# Nanobody variants against a Streptomyces anti-sigma factor antagonist

Target, an anti-sigma factor antagonist from Streptomyces: MTLAGEIDHDTGETLRRALEAPGPARVAVDMRQVTFMDSSGINLLLNGHHAATAAGGWLRLAAPSPTVLRTLQIVGVDEVIGCHPTLPDALDR

Starting nanobody, numbered sequentially along the chain: QLQLVESGGGLVQAGGSMRLSCAASRNIANFDVGWHRQAPGKQRELVAKIAGIIYVIADSVKGRFTISRDNTKNTVYLQMNSLKVEDTAVYYCAARNPRTRASYWGQGTQVTVSS

Structure prediction before any mutation:
């Protein structure tokens, strides 16, 4: 059960499973229900980004709230992981 | 104990569009759901998946295919645009209970893209 409001351990396991599939991984994380971001959530996203890139794919963030986006910007994650205003925008690029 | 039934497949010209539907026999809101395909002579491959807030799309179909779900109808969709001959395959709906790890598959629907 993915909890609304934060990125948790269940999200991490889901991401790991998605990245274990054969071939280049193209992953978008729908951030619409994520209300805050802490260090464990940031590390999970960074680890997912590195794994997807190593597999020849990408990981992108879709629709982060202004509060979450500001947190990502303060720590510089937005310079490493693409942030898109909508899920279709993240998936189409 | 979960049945998945695909519909919407058929013959379509290259450049055309088609939408596949997958009806589940019970509530699958908390399941990982997705589409796979198997072309003649090839192994089954993931096309698209929704798992919680994680969306996965195969590189070969990015920008052309979109997965969505309607939990009120227990239905998963695959919108396929700008179809190419190489998209010809049997398309399978899949659902996985992430707690029990049980996986369920439909019988597949044929999509044939003609030039």
């Amino acid at each position: 059960m993915t909890l609304a409001g934060e990125i948790d351990h269940d999200t991490g396991e889901t991401l790991r499973r998605a990245l274990e599939a054969p071939g280049p991984a193209r992953v978008a994380v729908d951030m619409r229900q994520v209300t805050f971001m802490d260090s464990s959530g940031i590390n999970l996203l960074l680890n997912g980004h590195h794994a997807a890139t190593a597999a020849g794919g990408w990981l992108r963030l879709a629709a982060p709230s202004p509060t979450v986006l500001r947190t990502l910007q303060i720590v510089g994650v937005d310079e490493v992981i693409g942030c898109h205003p909508t899920l279709p925008d993240a998936l189409d690029r | 104990q979960l049945q998945l039934v695909e519909s919407g497949g058929g013959l379509v010209q290259a450049g055309g569009s088609m939408r596949l539907s997958c009806a589940a026999s019970r509530n699958i809101a908390n399941f990982d759901v997705g589409w796979h395909r198997q072309a003649p002579g090839k192994q089954r491959e993931l096309v698209a998946k929704i798992a919680g807030i994680i969306y996965v799309i195969a590189d070969s179909v990015k920008g052309r295919f979109t997965i969505s779900r309607d939990n009120t109808k227990n239905t998963v969709y695959l919108q396929m645009n700008s179809l190419k001959v190489e998209d010809t395959a049997v398309y399978y709906c899949a659902a996985r209970n992430p707690r029990t790890r049980a996986s369920y598959w439909g019988q597949g629907t044929q999509v044939t893209v003609s030039s």

Every structure and every effect on binding described here was predicted by computation, and none was measured.

1. Predicted affinity for the target after changing binder asparagine 30 to phenylalanine was about the same. Neither side chain at this CDR1 position kept up a contact with the target, so the aromatic ring probably had nothing to cover. Binder Ile57 picked up a contact with target Trp58, to no evident benefit. The starting design remained the baseline.

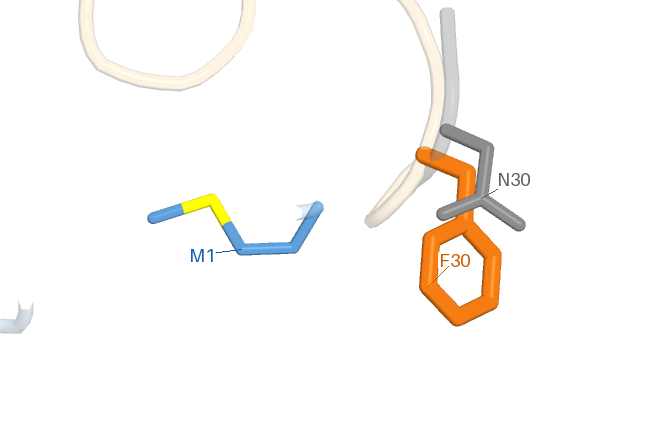
Asparagine 30 to phenylalanine, with the old side chain in gray, the new one in orange and target Met1 in blue. Only one of the repeated predictions is pictured each time, with dashes for its possible hydrogen bonds; the text follows the consensus of the predictions, so the two can differ.

2. The aspartate 32 to glutamine substitution seemed to hurt predicted binding. Asp32, in CDR1, had formed a salt bridge with target Arg17, and the variant could not be placed on the target with confidence. Glutamine can form hydrogen bonds but carries no charge, which suggested that the charge pair helped position the binder. Asp32 was kept.

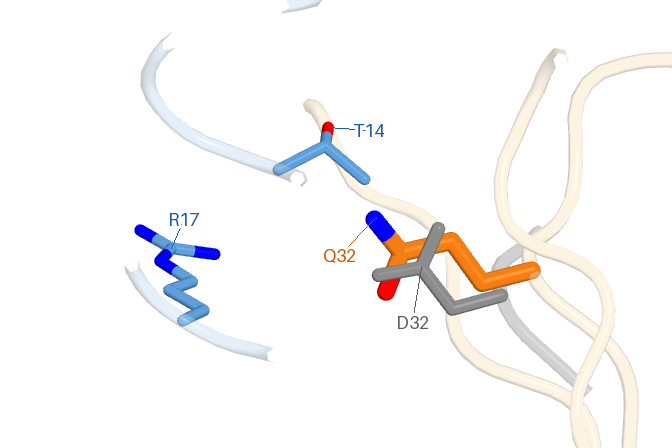
Aspartate 32 to glutamine, shown with target Thr14 and Arg17.

3. With asparagine 30 changed to phenylalanine and tyrosine 55 to lysine, computed affinity went down sharply. Tyr55, in CDR2, had shared a backbone hydrogen bond with target Ala28 and rested against target Asp30 and Leu87. No reliable complex emerged for the variant. Since Phe30 alone had been neutral, the likely cause was Lys55, which put a charge where a ring had covered a leucine. The baseline stood.

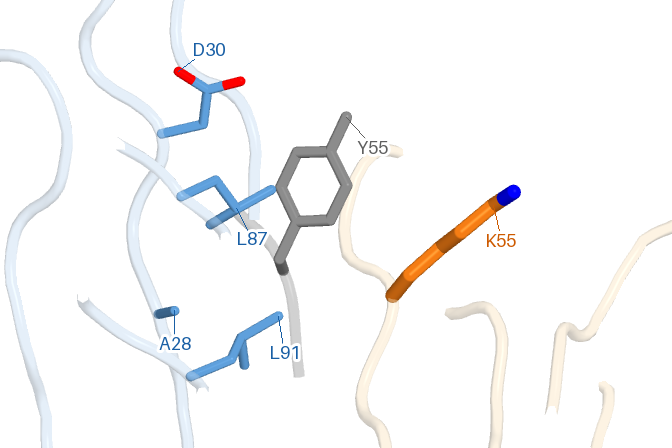
Tyrosine 55 to lysine, shown with target Ala28, Asp30, Leu87 and Leu91.

4. The call for alanine 51 to leucine with isoleucine 57 to glutamate, both in CDR2, was that predicted binding was up. Ala51 had only grazed target Thr14, whereas the longer Leu51 lay against Arg17 and Ala18 of the target helix. Glu57 kept the backbone hydrogen bond and packing with target Arg26 and added a salt bridge to it. Binder Lys62 no longer sat near that like-charged arginine, and binder Ile53 lost contact with target Thr11. Either substitution could have supplied the gain, and both entered the baseline.

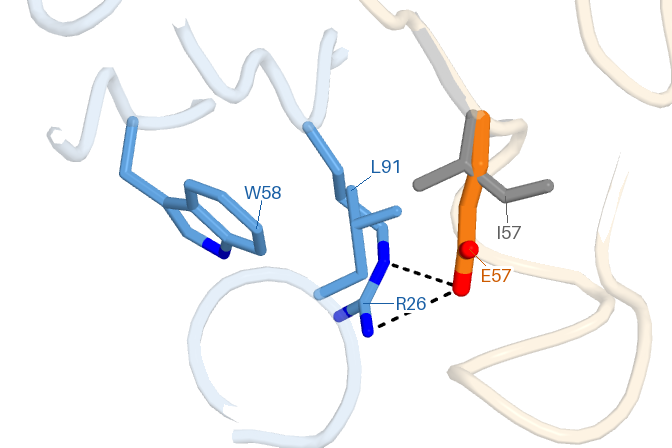
Isoleucine 57 to glutamate, shown with target Arg26, Trp58 and Leu91.

5. The verdict on arginine 96 to histidine with arginine 101 to glycine was greatly improved predicted binding. Neither CDR3 position held a steady target contact in the baseline or the variant, so direct contacts did not explain it. Elsewhere, the backbones of framework Gly63 and Phe65 gained hydrogen bonds to target Arg93. Shedding positive charge may have eased the approach to an arginine-rich surface. Both substitutions were carried forward.

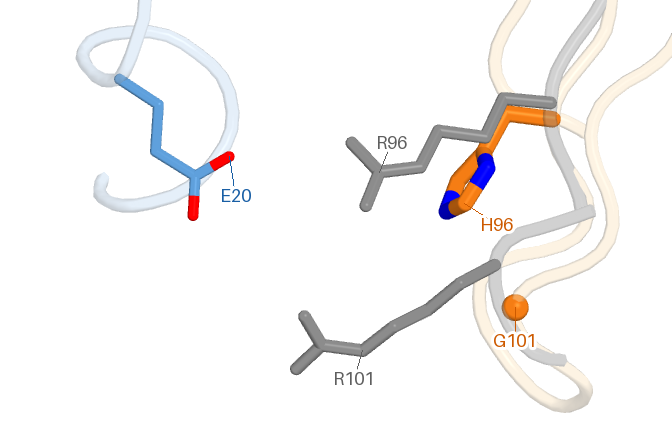
Arginine 96 to histidine and arginine 101 to glycine, shown with target Glu20.

6. For glycine 52 to glutamate with glutamate 57 to isoleucine, the predicted binding outlook was strongly negative. Unlike the glycine, Glu52 reached target Met1 and hydrogen-bonded to target Thr14. Ile57 kept its backbone bond and lay against target Trp58 and Leu91, but gave up the salt bridges that Glu57 by now made with target Arg26 and Arg93. The framework backbone bonds to Arg93 also disappeared. Lost charge pairing was a plausible cause, though Glu52 may have contributed, and neither substitution was kept.

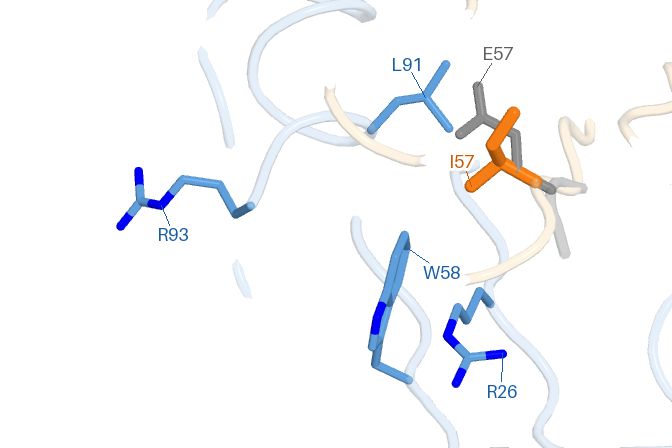
Glutamate 57 to isoleucine, shown with target Arg26, Trp58, Leu91 and Arg93.

7. Modelled affinity after changing isoleucine 53 to asparagine was improved. Asn53 lost the contact with target Val29 but kept the backbone bond and packing with target Asp30, adding a hydrogen bond to that residue's backbone. Binder Ile54 now reached Val29 and binder Asp59 formed a backbone bond with target Pro24, while binder Gly63 let go of target Arg93. A neutral amide probably suited this polar spot better than a hydrocarbon. Asn53 joined the baseline.

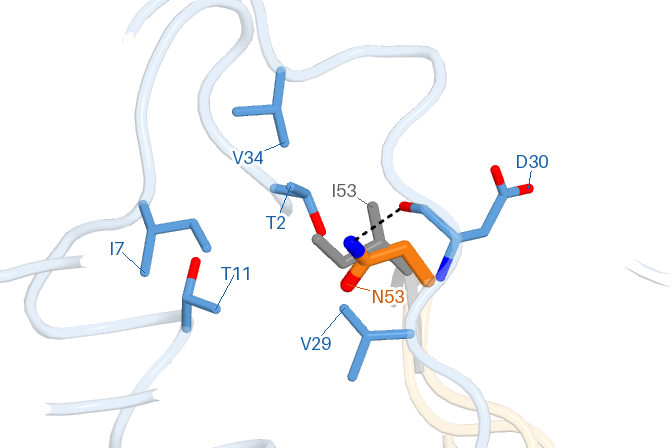
Isoleucine 53 to asparagine, shown with target residues including Thr11, Val29 and Asp30.

8. The valine 56 to alanine substitution seemed to hurt predicted binding badly. Val56, in CDR2, had nestled against Ala18 of the target helix and Val27 of the target strand. Alanine made only glancing contact with these and with target Arg26. Removing two methyl groups probably left a hydrophobic space underfilled, and Val56 was retained.

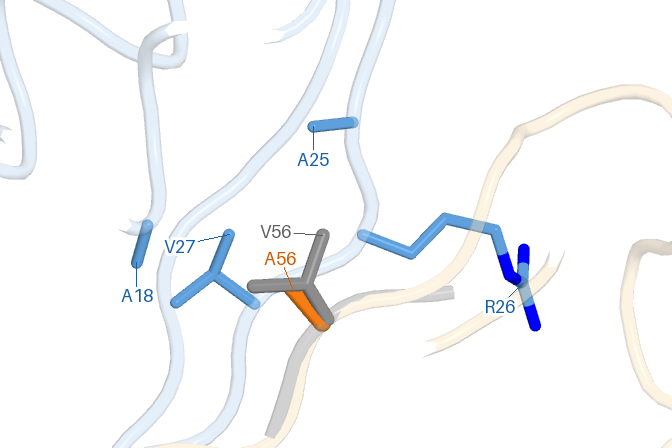
Valine 56 to alanine, shown with target Ala18, Ala25, Arg26 and Val27.

9. With glycine 52 changed to tyrosine and tyrosine 55 to threonine, expected affinity fell steeply. Gly52 had made no lasting contact, Tyr55 had covered target Leu87, and the variant had no dependable binding position. Threonine may have been too short to replace the ring, or position 52 may have needed glycine's small size and backbone freedom. The effects could not be separated, and the baseline stood.

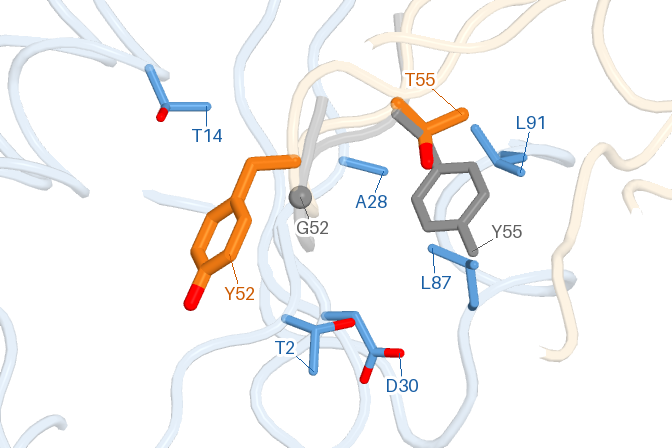
Tyrosine 55 to threonine and glycine 52 to tyrosine, shown with target residues including Thr14, Ala28 and Leu87.

10. The call for asparagine 53 to glutamine with alanine 58 to serine was that computed binding was roughly flat. Gln53 kept the backbone bond and packing with target Asp30 but lacked asparagine's extra hydrogen bond, suggesting that this bond was dispensable. Ser58, like the alanine before it, only brushed the target near Pro24. Neither substitution was adopted.

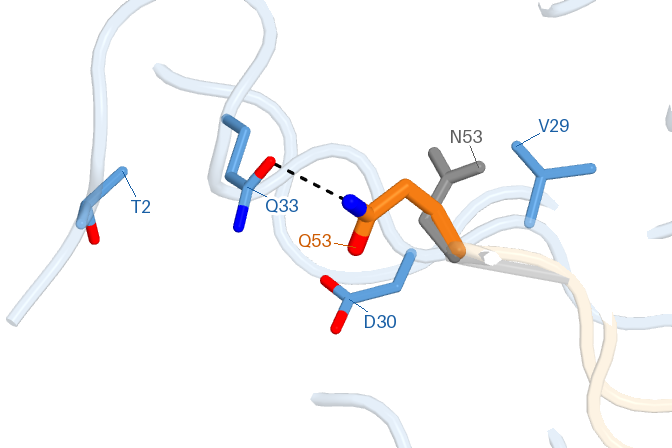
Asparagine 53 to glutamine, shown with target Thr2, Val29, Asp30 and Gln33.

11. The verdict on isoleucine 54 to methionine with alanine 58 to glutamine was much reduced predicted binding. Met54 still met target Thr14 and Leu15 but not Val29, and Gln58 hardly reached target Arg26. Binder Glu57 and Phe65 lost their links to target Arg93, while binder Asp59 traded its backbone bond with target Pro24 for a salt bridge with Arg26. Either longer side chain might have shifted CDR2 and the adjoining framework. Both were dropped.

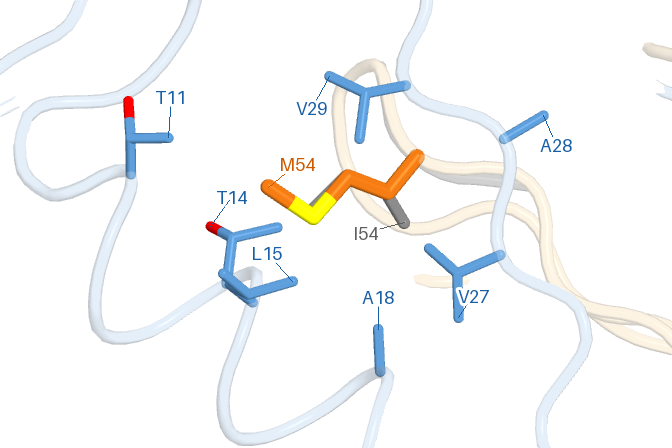
Isoleucine 54 to methionine, shown with target residues including Thr14, Leu15 and Val29.

12. For tyrosine 55 to leucine, the predicted binding outlook was about neutral. Leu55 preserved the backbone bond with target Ala28 and leaned on target Leu91 in place of Leu87, while binder Glu57 lost its packing against target Arg26. A sizeable hydrophobic side chain apparently sufficed here, without a ring or hydroxyl. The baseline kept Tyr55.

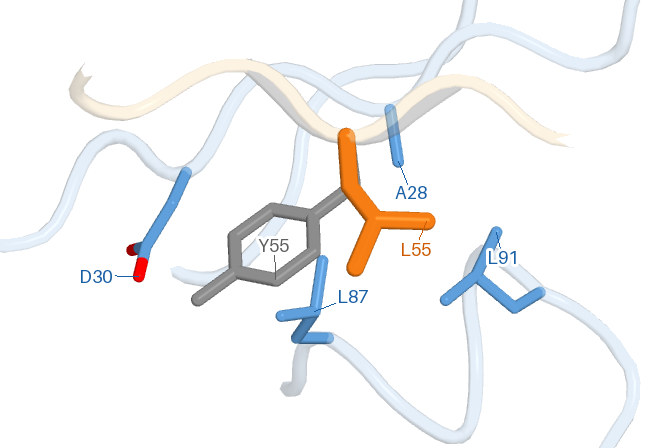
Tyrosine 55 to leucine, shown with target Ala28, Asp30, Leu87 and Leu91.

13. Predicted affinity after changing phenylalanine 31 to aspartate and glutamate 57 to isoleucine was greatly reduced. Position 31, in CDR1, had no stable target contact in either form. Ile57 again touched target Trp58 and forfeited the salt bridges to target Arg26 and Arg93, and binder Asp59 moved from target Pro24 to pair with Arg26. This second large drop with Ile57 pointed to the value of the glutamate, although an indirect effect of Asp31 could not be excluded. The baseline was unchanged.

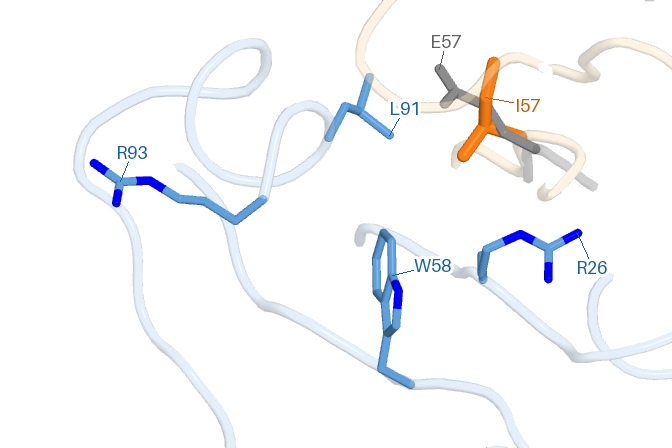
Glutamate 57 to isoleucine, drawn with target Arg26, Trp58, Leu91 and Arg93.

14. Changing aspartate 32 to tryptophan and alanine 58 to aspartate seemed to hurt modelled binding severely. The variant's placement on the target was uncertain. Tryptophan could not reproduce the salt bridge from Asp32 to target Arg17, in keeping with the glutamine result in variant 2. Its bulk, or the new charge at position 58 near target Pro24 and Arg26, may have deepened the loss. Neither substitution was kept.

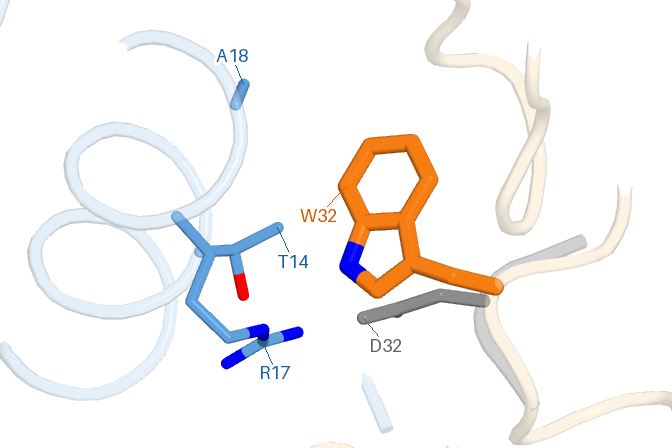
Aspartate 32 to tryptophan, overlaid on the baseline pose with target Thr14, Arg17 and Ala18.

15. With asparagine 53 changed to arginine and isoleucine 54 to leucine, computed affinity went far down. Arg53 retained only the backbone bond with target Asp30 and lay against target Val34. Leu54 kept isoleucine's contacts and added target Val27, while binder Asp59 came away from target Pro24. Arginine formed no salt bridge with Asp30 and may have been too long for the site, or leucine's different branching may have suited it less. The baseline stood.

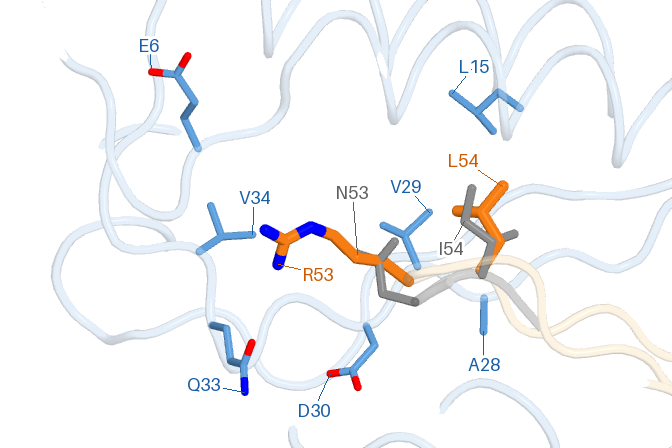
Isoleucine 54 to leucine and asparagine 53 to arginine, shown with target residues including Leu15, Val29, Asp30 and Val34.

16. The call for tyrosine 55 to phenylalanine with glutamate 57 to glutamine was that predicted binding was down. Phe55 reproduced tyrosine's contacts with target Ala28 and Leu87. Gln57 hydrogen-bonded to target Arg26 but made neither salt bridge, and binder Ile54, Asp59 and Phe65 lost links to target Val29, Pro24 and Arg93, respectively. The missing charge seemed the likelier cause, though it was not tested alone. Neither substitution was carried forward.

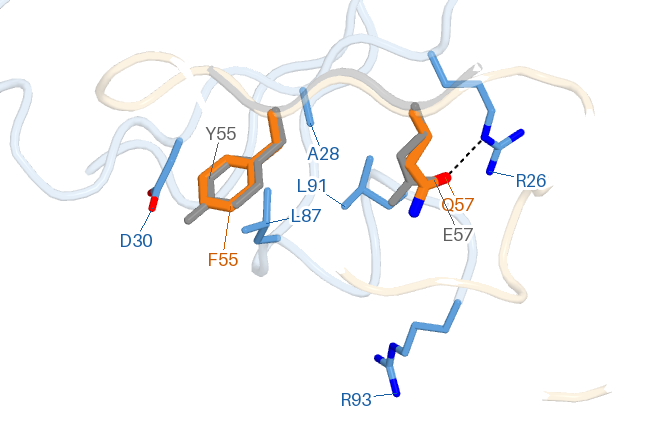
Tyrosine 55 to phenylalanine and glutamate 57 to glutamine, shown with target residues including Arg26, Ala28, Leu87 and Arg93.

17. The verdict on asparagine 53 to arginine with proline 98 to tyrosine was much weaker predicted binding. In CDR3, Tyr98 rested on target Arg17 as the proline had. Arg53 held only its backbone bond with target Asp30, binder Ile54 lost target Val29, and binder Asp59 lost its bond to target Pro24. Arg53 had now appeared in two large declines, which made it the suspect without isolating it. Both substitutions were discarded.

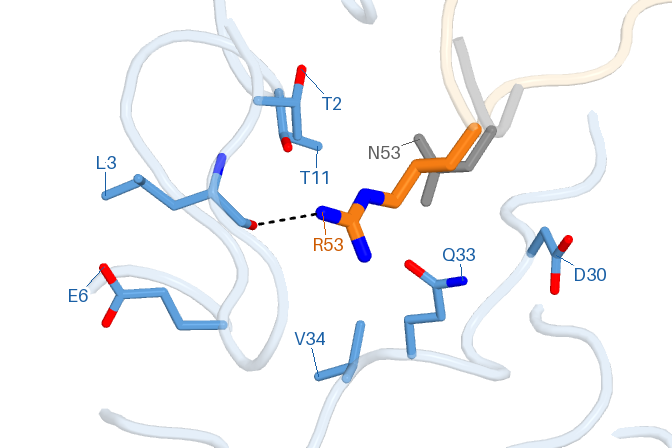
Asparagine 53 to arginine, shown with target residues including Glu6, Asp30, Gln33 and Val34.

18. For isoleucine 54 to valine, the computed binding outlook was roughly neutral. Val54 stayed against target Thr14 and Leu15 but no longer reached target Val29, so that contact appeared optional. Valine and isoleucine both branch at the beta carbon and favor an extended backbone, which may have mattered more than reach. The baseline kept Ile54.

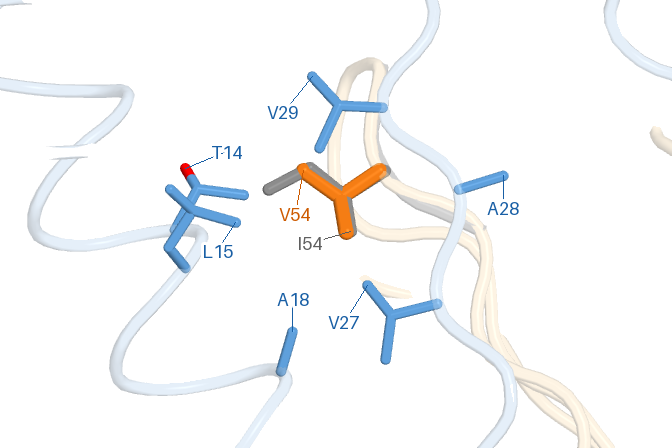
Isoleucine 54 to valine, shown with target residues including Thr14, Leu15 and Val29.

19. Expected affinity after changing leucine 51 to glycine and tyrosine 55 to arginine was sharply reduced. No trustworthy arrangement of the complex was found. Glycine removed the side chain that had covered target Arg17 and Ala18, and arginine brought a positive charge to the position facing target Leu87, as lysine had in variant 3. Either could have disrupted the interface, and neither was kept.

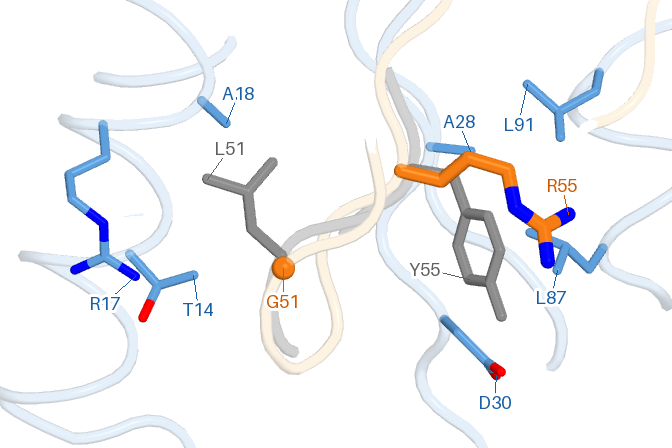
Tyrosine 55 to arginine and leucine 51 to glycine, overlaid on the baseline pose with target residues including Arg17, Ala18 and Leu87.

The best design overall was variant 7: QLQLVESGGGLVQAGGSMRLSCAASRNIANFDVGWHRQAPGKQRELVAKILGNIYVEADSVKGRFTISRDNTKNTVYLQMNSLKVEDTAVYYCAAHNPRTGASYWGQGTQVTVSS

It carried alanine 51 to leucine, isoleucine 53 to asparagine, isoleucine 57 to glutamate, arginine 96 to histidine and arginine 101 to glycine. Its predicted binding was far better than that of the starting nanobody, and its interface was modelled with confidence.

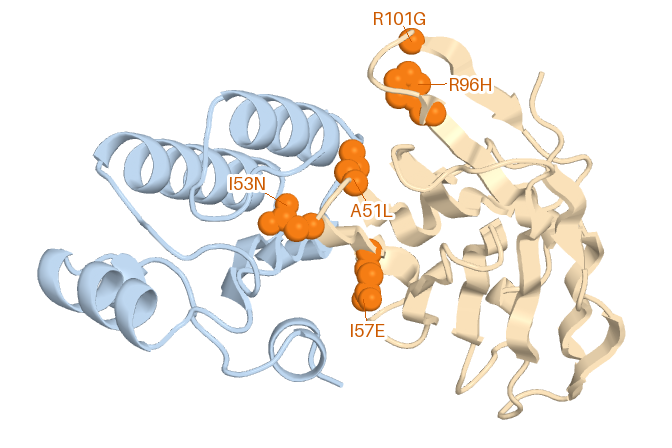
The final complex, with the target in pale blue, the binder in pale orange and the side chains that differ from the start as orange spheres.

The predictions favored a binder whose CDR2 ran alongside the target strand, with backbone hydrogen bonds from binder positions 53, 55 and 57 to target Asp30, Ala28 and Arg26, extended by framework Asp59 to target Pro24. Toward the target helix they favored hydrophobic side chains: leucine at 51, isoleucine or valine at 54, and valine at 56. Position 53 did best with a neutral amide, and position 55 with tyrosine or leucine against target Leu87 or Leu91.

Around this core, the predictions favored acidic residues facing the target's arginines, with binder Asp32 paired to Arg17 and binder Glu57 to Arg26 and Arg93. Binder Pro98 also lay against Arg17, and framework Phe65 and Thr66 hydrogen-bonded to Arg93. Replacing the CDR3 arginines at 96 and 101 together was strongly favored.

The clearest things to avoid, each tested alone, were neutralizing binder Asp32 and shrinking binder Val56. Paired substitutions also argued, less directly, against losing the charge at 57, placing lysine, arginine or threonine at 55, placing arginine at 53, using methionine or leucine at 54, and replacing the glycine at 52.